The target is the DUF6881 domain-containing protein from Paraburkholderia.

Target sequence: MRVSDKPGKADGEQKMDEAFQPIYIDVAWTHDFEAEPIRLVSQLDNQRYEVRKLEFFRDGRVGYADGLKSAMGTQLGELPVPPLIEINSDAQFDARIIESTLFNQLWSKHAFGPEA

Starting minibinder: MSEELKKELLDLLRRNHYSVRPFMRENEEIIEKLRRGEKVSEEELERVLRAFRRYIRRERRRRRR

Backbone model:
């Protein structure tokens, strides 16, 4: 006998894990400058400071920084990252939240494999 | 020479990108010139760099931890 008492109304309440999990963002930046990145992918702490960052450049090179190591001159920002609505108020930016799985795939591919 | 000031300002702008949009809006003309490689006087570079450092200090104070 399968009485499905739904555990389930709490599905939307998994935000408890979200409150303690890092936030990951992926920001596309549309411009024609040569030396500025065209995509920035960041892991934010619970105060919205960057703790890991990838910068993708027009020529295909990728910079990274995590507070201990860096490449391509990439540096973590000095201020908390503003809400995405604020970032997206500028038409040059297209910011979205991404999942940790995607961030970690990008990080593993680019931050620890420069010879690849 | 102003090459060091230019590099310093560009590096600071790069590391803070969209986190300093209010500052960039206020200084848009000079910042675009810098990013396009156009000439900017040393006096303006120093003024903008000093203003940027004040902006960062003020914003850090608001997020004191």
């Amino acid at each position: 006998m399968r009485v499905s008492d739904k555990p389930g109304k709490a599905d939307g309440e998994q935000k408890m894990d979200e409150a303690f999990q890092p936030i990951y963002i992926d920001v596309a930046w549309t411009h024609d400058f040569e030396a500025e990145p065209i995509r920035l992918v960041s892991q934010l702490d619970n105060q919205r400071y960057e703790v890991r960052k990838l910068e993708f450049f027009r020529d295909g090179r990728v910079g990274y920084a995590d507070g201990l190591k860096s490449a391509m001159g990439t540096q973590l920002g000095e201020l908390p990252v503003p809400p995405l609505i604020e970032i997206n108020s500028d038409a040059q930016f297209d910011a979205r939240i991404i999942e940790s799985t995607l961030f970690n795939q990008l990080w593993s591919k680019h931050a620890f494999g420069p010879e690849a | 020479m102003s090459e060091e000031l230019k590099k310093e300002l560009l590096d600071l702008l790069r590391r803070n990108h969209y986190s300093v949009r209010p500052f960039m809006r206020e200084n848009e003309e000079i910042i675009e010139k810098l990013r396009r490689g156009e000439k900017v006087s040393e006096e303006e570079l120093e003024r903008v760099l000093r203003a940027f450092r004040r902006y960062i200090r003020r914003e850090r104070r608001r997020r004191r931890r």

All structures and binding changes here are computed predictions, unconfirmed by measurement.

Problem: Suppose F52T+Y55P+R60M were introduced into the binder's third helix. F52 has no steady contact, Y55 grazes target L79, and R60 forms a salt bridge with target E78. What would happen to binding?

Solution: It would probably weaken greatly, so the starting design remains the baseline. No reliable complex is modelled. Proline may disrupt the helix, and methionine cannot keep the salt bridge.

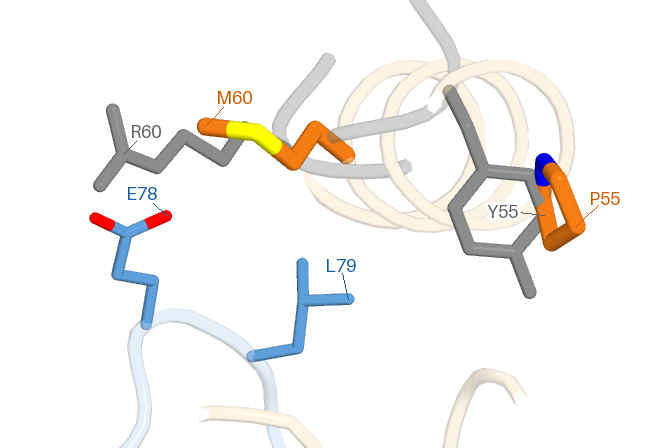
R60M and Y55P near target E78 and L79, with old side chains gray, new ones orange and target residues blue. In every panel, a dashed line is a polar contact in that particular model; some don't hold up in repeat predictions, and the text doesn't count them.

Problem: R14, in helix 1, pairs with target E55, lies against F57 and hydrogen-bonds to M72 and T74. Binder Y55 and E59 touch target L79. What is the binding outcome of R14Q+Y55F+E59A?

Solution: A large predicted reduction, again without a dependable pose. Glutamine may lack the charge and reach needed beside target E55.

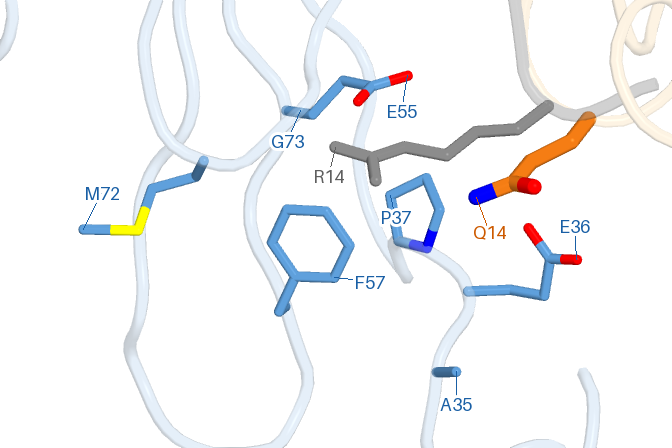
R14Q near target E55, F57 and M72.

Problem: L12, in helix 1, grazes target E78, while binder Y55 and I56 meet target L79. Does L12T+Y55E+I56L impair binding?

Solution: Yes, severely, according to the prediction. The new side chains touch the target faintly at most, and binder R14 loses target E55, F57 and M72, which suggests indirect damage.

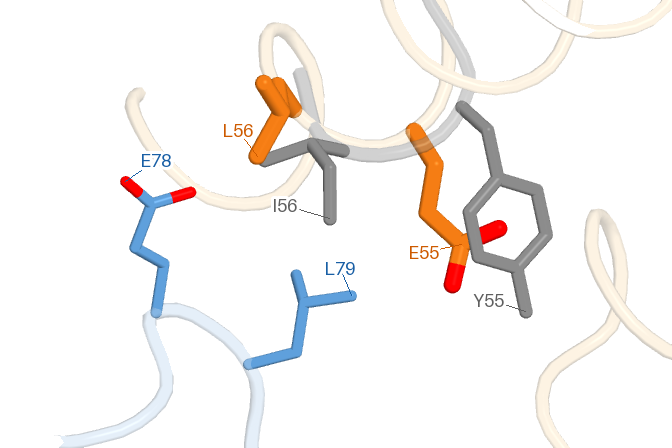
I56L and Y55E near target E78 and L79.

Problem: Suppose the binder received D11R+Y18F+I56V. D11, in helix 1, brushes target Q75. Y18, in helix 2, sits among target V27, L40, V81, I87 and F93, and I56 rests on target L79. How would binding change?

Solution: It would likely improve greatly, and this becomes the baseline. R11 hydrogen-bonds to target Q75, F18 trades target V81 for P82, and V56 touches target E78 and L79. Shedding a hydroxyl plausibly suits the hydrophobic pocket, though no substitution is isolated.

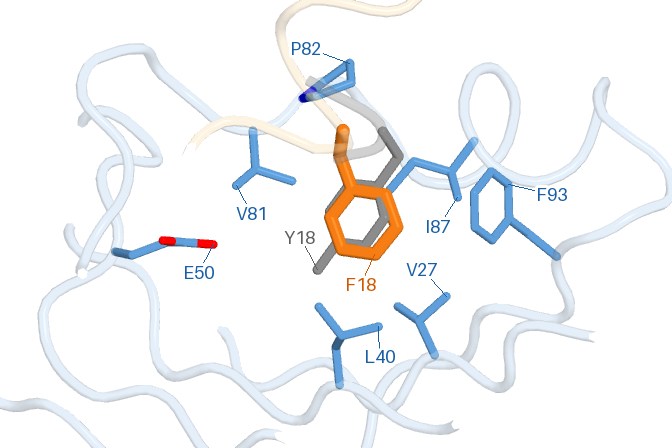
Y18F among target V27, L40, P82, I87 and F93.

Problem: R21, in helix 2, pairs with target D90 and touches F93. Binder E59 rests on target L79, and R64, in the tail, has no steady partner. What is the outcome of R21Q+E59D+R64Y?

Solution: A large predicted loss of binding. With no trustworthy pose, the cause is unclear.

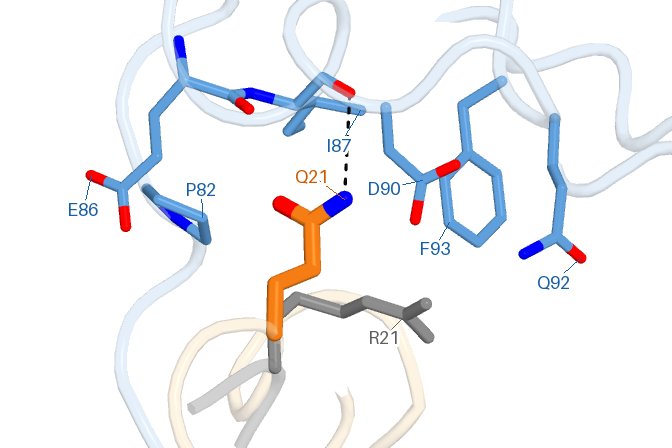
R21Q near target D90 and F93.

Problem: R35, in helix 2, lies against target W29 and F33 and pairs with E36. In helix 3, V56 touches target E78 and L79, and R63 touches P80. Does R35M+V56A+R63K impair binding?

Solution: Yes, predicted binding falls sharply. M35 loses target W29 and the salt bridge, A56 keeps only L79, and K63 retains P80. Binder R14 also leaves target E55 and F57 for E36, so the harm may be distributed.

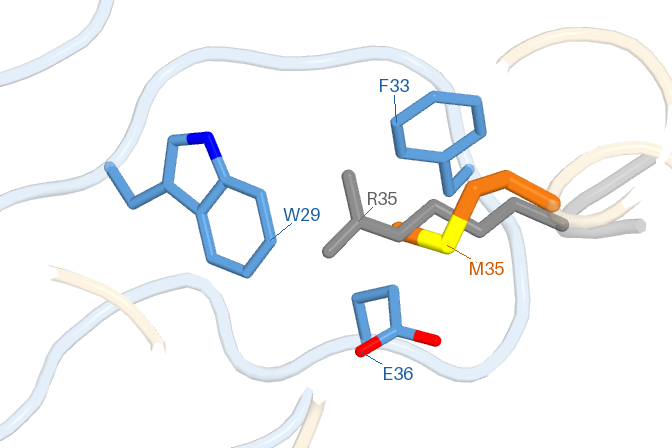
R35M beside target W29, F33 and E36.

Problem: Suppose R11K+F18N+R35K were introduced. R11 hydrogen-bonds to target Q75, F18 fills the hydrophobic pocket, and R35 pairs with target E36. What would happen?

Solution: Binding would probably weaken drastically, and no credible complex emerges. Both lysines preserve charge, making a small polar asparagine in the pocket the likeliest culprit.

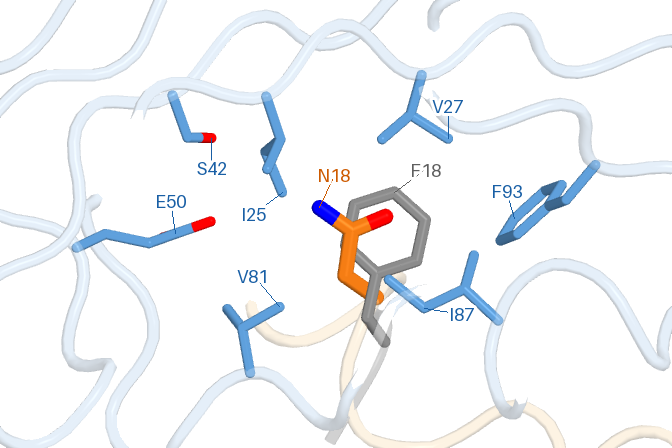
F18N near target V27, I87 and F93.

Problem: R15, ending helix 1, contacts target K53 and the loop from Q75 to E78. Binder E59 touches target L79, and R64 is free. What is the outcome of R15V+E59R+R64M?

Solution: A predicted reduction in binding. V15 loses target L76 and E78, R59 pairs with E86, and M64 reaches Y49. The pose shifts and binder R14 leaves target E55 and F57, a loss the new contacts apparently cannot offset.

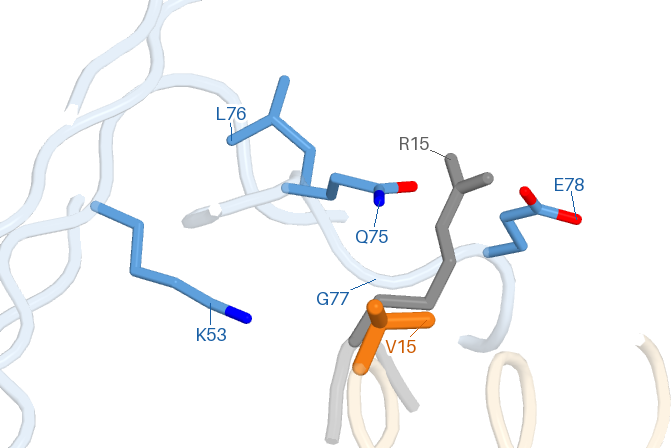
R15V beside target K53 and Q75 to E78.

Problem: L12 grazes target E78, and R14 engages target E55, F57, M72 and T74. R36, in helix 2, pairs with target D32 and touches F33. Does L12F+R14F+R36L impair binding?

Solution: Yes, the predicted loss is large. F12 gains target E78 and L79, but F14 touches only E36, and L36 has no steady partner. Hydrophobic replacements forfeit both salt bridges, probably at considerable cost.

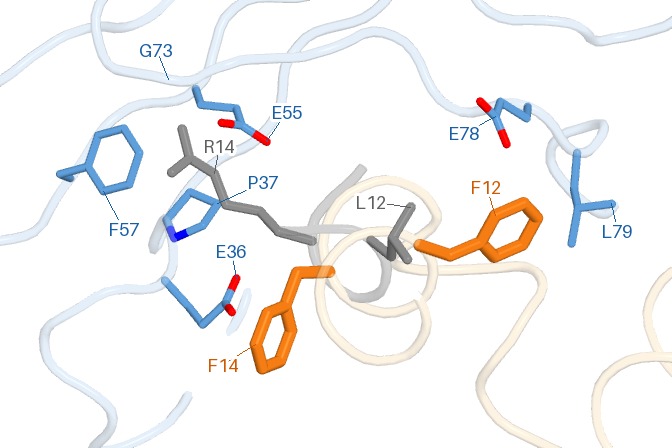
R14F and L12F near target E36, E55, E78 and L79.

Problem: Suppose R11E+R15E+V56I were introduced. Both arginines contact target Q75, R15 also follows the loop to E78, and V56 touches target E78 and L79. What would happen?

Solution: Binding would probably be far weaker. Binder E11 loses contact, E15 keeps only target Q75, and I56 only L79. Added negative charge may be repelled near target E55 and E78.

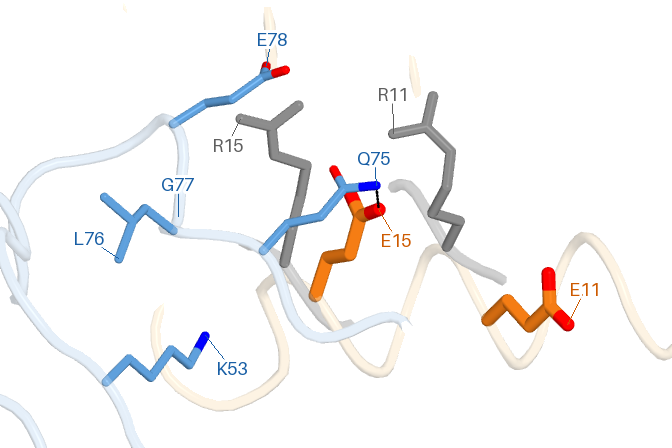
R15E and R11E near target Q75 and E78.

Problem: N16, in the loop before helix 2, hydrogen-bonds to target E78. In that helix, H17 touches target W29 and F93, and E32 touches F33. What is the outcome of N16D+H17L+E32D?

Solution: A predicted improvement in binding, giving a new baseline. D16 hydrogen-bonds to the backbone of target E78 and L79, L17 adds target L40, and binder D32 only grazes target F33. Leucine plausibly suits its hydrophobic neighbours better than histidine, though it is not tested alone.

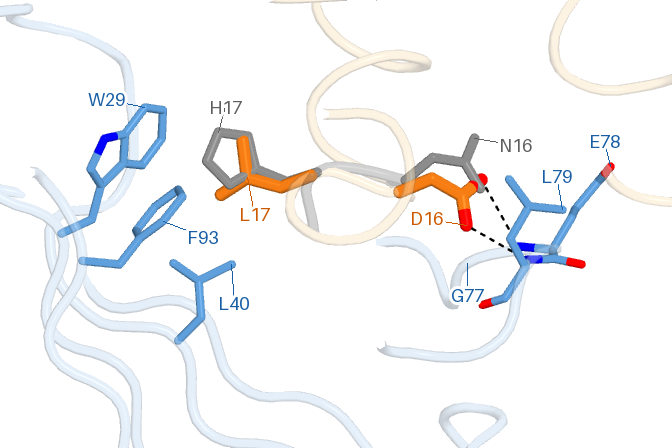
N16D and H17L near target W29, L40, E78, L79 and F93.

Problem: M1, at the binder's N-terminus, has no steady contact. R60 pairs with target E78, and R63 rests on target P80. Does M1G+R60K+R63F impair binding?

Solution: No, predicted binding improves, and all three substitutions join the baseline. G1 stays free, K60 keeps the salt bridge while lying closely against target E78, and F63 covers P80. Aromatic rings pack well on proline, which may contribute.

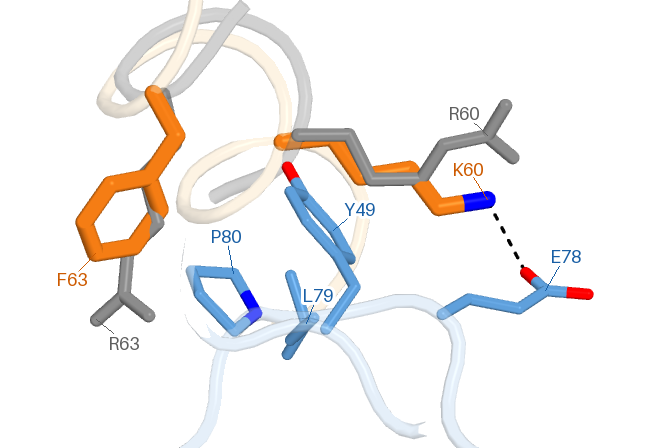
R63F and R60K beside target E78 and P80.

Problem: Suppose D16N+R21L+R35Q were introduced. D16 binds the backbone of target E78 and L79, R21 contacts target E86 and F93, and R35 contacts target W29, F33 and E36. What would happen?

Solution: Probably little change in binding, so the baseline stands. N16 hydrogen-bonds to target E78, L21 keeps F93, and Q35 keeps F33 and hydrogen-bonds to E36. These three charges appear dispensable.

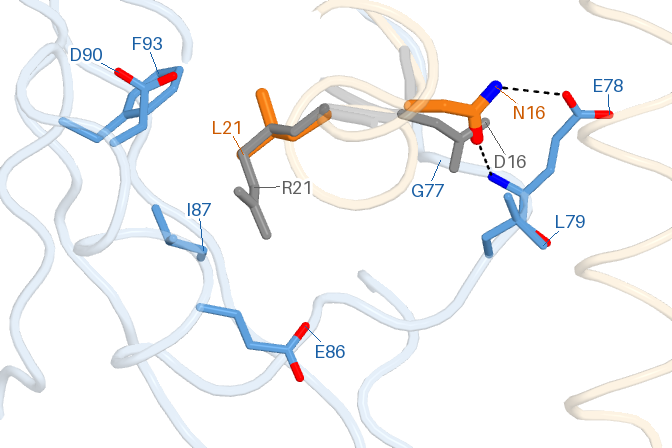
D16N and R21L near target E78, L79, E86 and F93.

Problem: R15 runs along target Q75 to E78, pairing with the latter. R36 pairs with target D32, and E59 touches target L79. What is the outcome of R15P+R36Y+E59R?

Solution: Predicted binding is reduced. P15 keeps only target K53 and Q75, Y36 hydrogen-bonds to D32, and R59 retains L79. Lost loop coverage and two lost salt bridges may explain it.

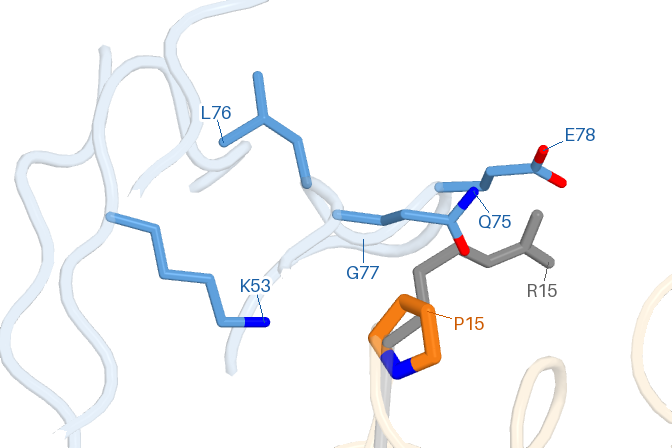
R15P beside target K53 and Q75 to E78.

Problem: R14 now pairs with target E36 and E55 and touches P37 and F57. Binder E59 and F63 rest on target L79 and P80, respectively. Does R14F+E59W+F63Y impair binding?

Solution: Yes, the prediction is far worse. W59 spreads over target L79, P80 and P82, and Y63 retains P80, but F14 merely touches W29 and E36. Extra packing seemingly cannot replace the arginine's salt bridges.

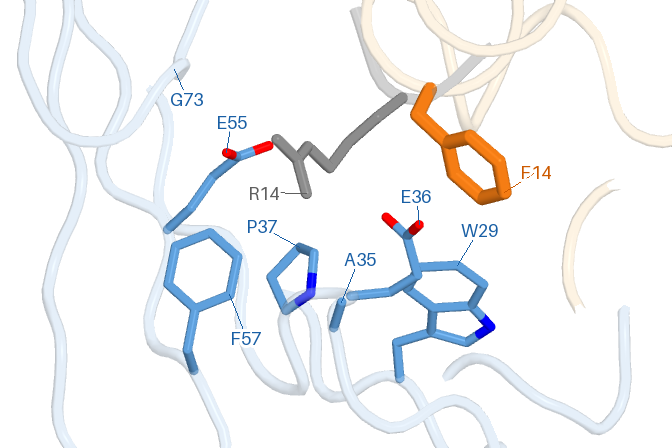
R14F near target W29, E36 and E55.

Problem: Suppose R11D+D16N+F63H were introduced. R11 touches target Q75, D16 binds the backbone of target E78 and L79, and F63 covers target P80. What would happen?

Solution: Binding would likely stay about the same, and the baseline is kept. D11 grazes target Q75, N16 hydrogen-bonds to E78, and H63 retains P80. Binder R14 and R15 lose salt bridges to target E55 and E78, so neither bridge seems indispensable. The result hints that positions 11 and 16 did not drive the earlier gains.

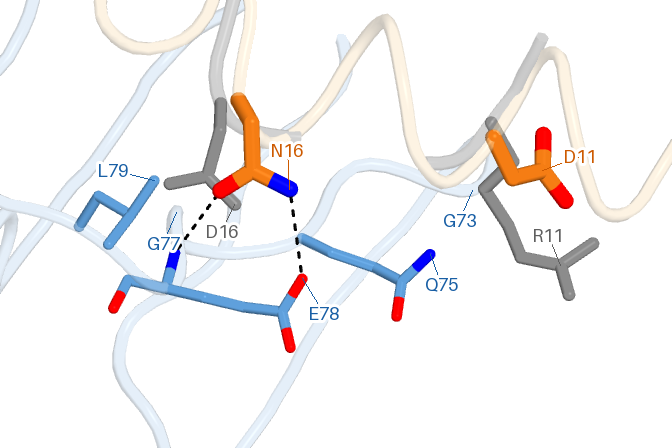
D16N and R11D near target Q75, E78 and L79.

Problem: S19, in helix 2, touches target L79 and hydrogen-bonds to the P80 backbone. R35 pairs with target E36, and V48, in helix 3, has no steady contact. What is the outcome of S19A+R35Q+V48A?

Solution: No meaningful shift in predicted binding, and no change of baseline. A19 keeps target L79, Q35 again hydrogen-bonds to E36, and A48 stays free. The serine hydroxyl seems optional.

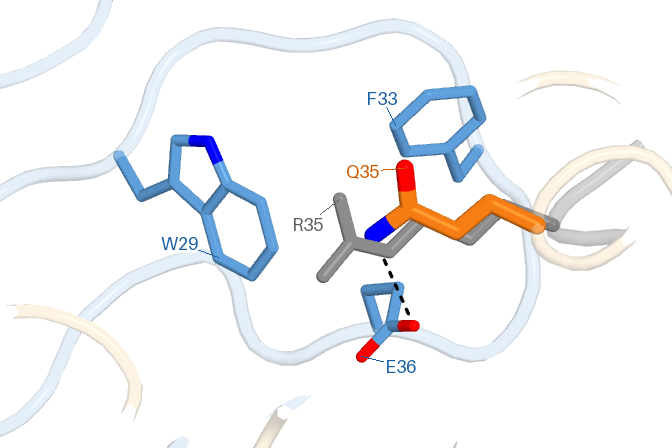
R35Q beside target W29, F33 and E36.

Problem: R14 pairs with target E36 and E55, R15 with target E78, and R35 with target E36. Does R14Y+R15F+R35W impair binding?

Solution: Yes, predicted binding drops steeply. The pose moves, with Y14 contacting only target E36, F15 keeping K53 and Q75, and W35 losing steady contact. Bulky neutral rings appear ill suited to these acidic partners.

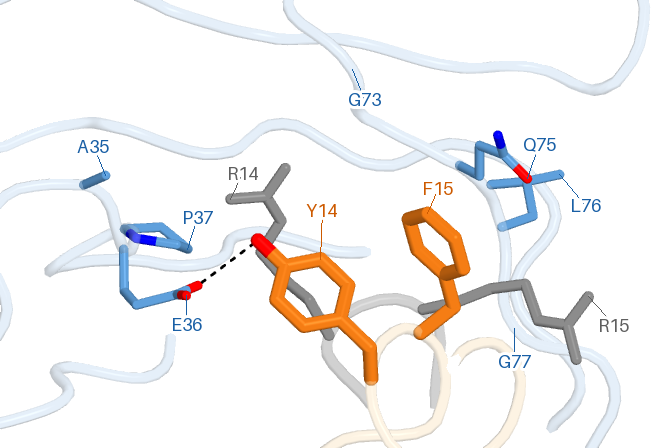
R15F and R14Y near target E36 and Q75.

Problem: Suppose R14H+L17M+F18T were introduced. R14 pairs with target E36 and E55, L17 touches target W29, L40 and F93, and F18 fills the adjoining pocket. What would happen?

Solution: Binding would probably weaken. M17 keeps leucine's partners, but H14 loses target E55 and F57, and T18 touches only I87. Shorter reach and an underfilled pocket are plausible causes.

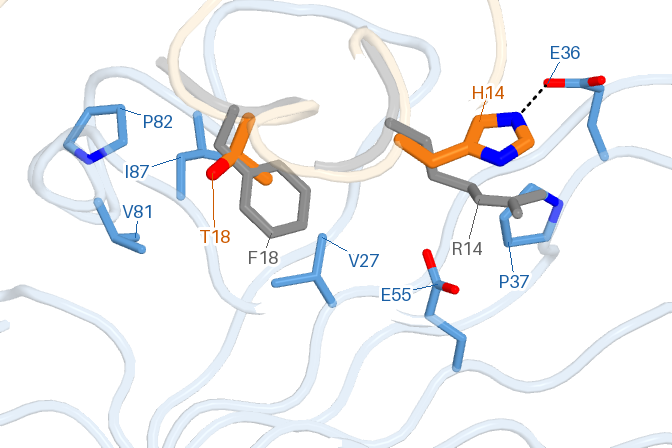
R14H and F18T near target E36, E55 and I87.

The best design is the baseline from the twelfth round, predicted to bind far better than the start. It carries M1G+D11R+N16D+H17L+Y18F+E32D+I56V+R60K+R63F.

Final sequence: GSEELKKELLRLLRRDLFSVRPFMRENEEIIDKLRRGEKVSEEELERVLRAFRRYVRREKRRFRR

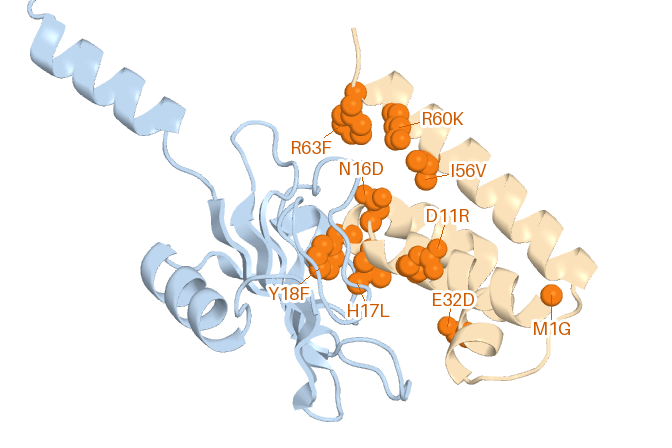
The final complex, with the target pale blue, the binder pale orange and substituted side chains as orange spheres.

The predictions favor a hydrophobic centre, with binder F18 in the pocket of target V27, L40, P82, I87 and F93, and L17 against target W29, L40 and F93. Around it they favor arginine at binder 14, facing target E36 and E55, and at 15, along target Q75 to E78. Every round replacing either fares worse, though always with other substitutions present.

Further out, the favored design pairs binder R36 with target D32 and K60 with target E78, and sets a ring at 63 on target P80. Binder 16 accepts aspartate or asparagine, 19 serine or alanine, and 35 arginine or glutamine. The predictions argue against small polar residues at 18, aromatic replacements for the central arginines, an acid at 15, and proline within helix 3.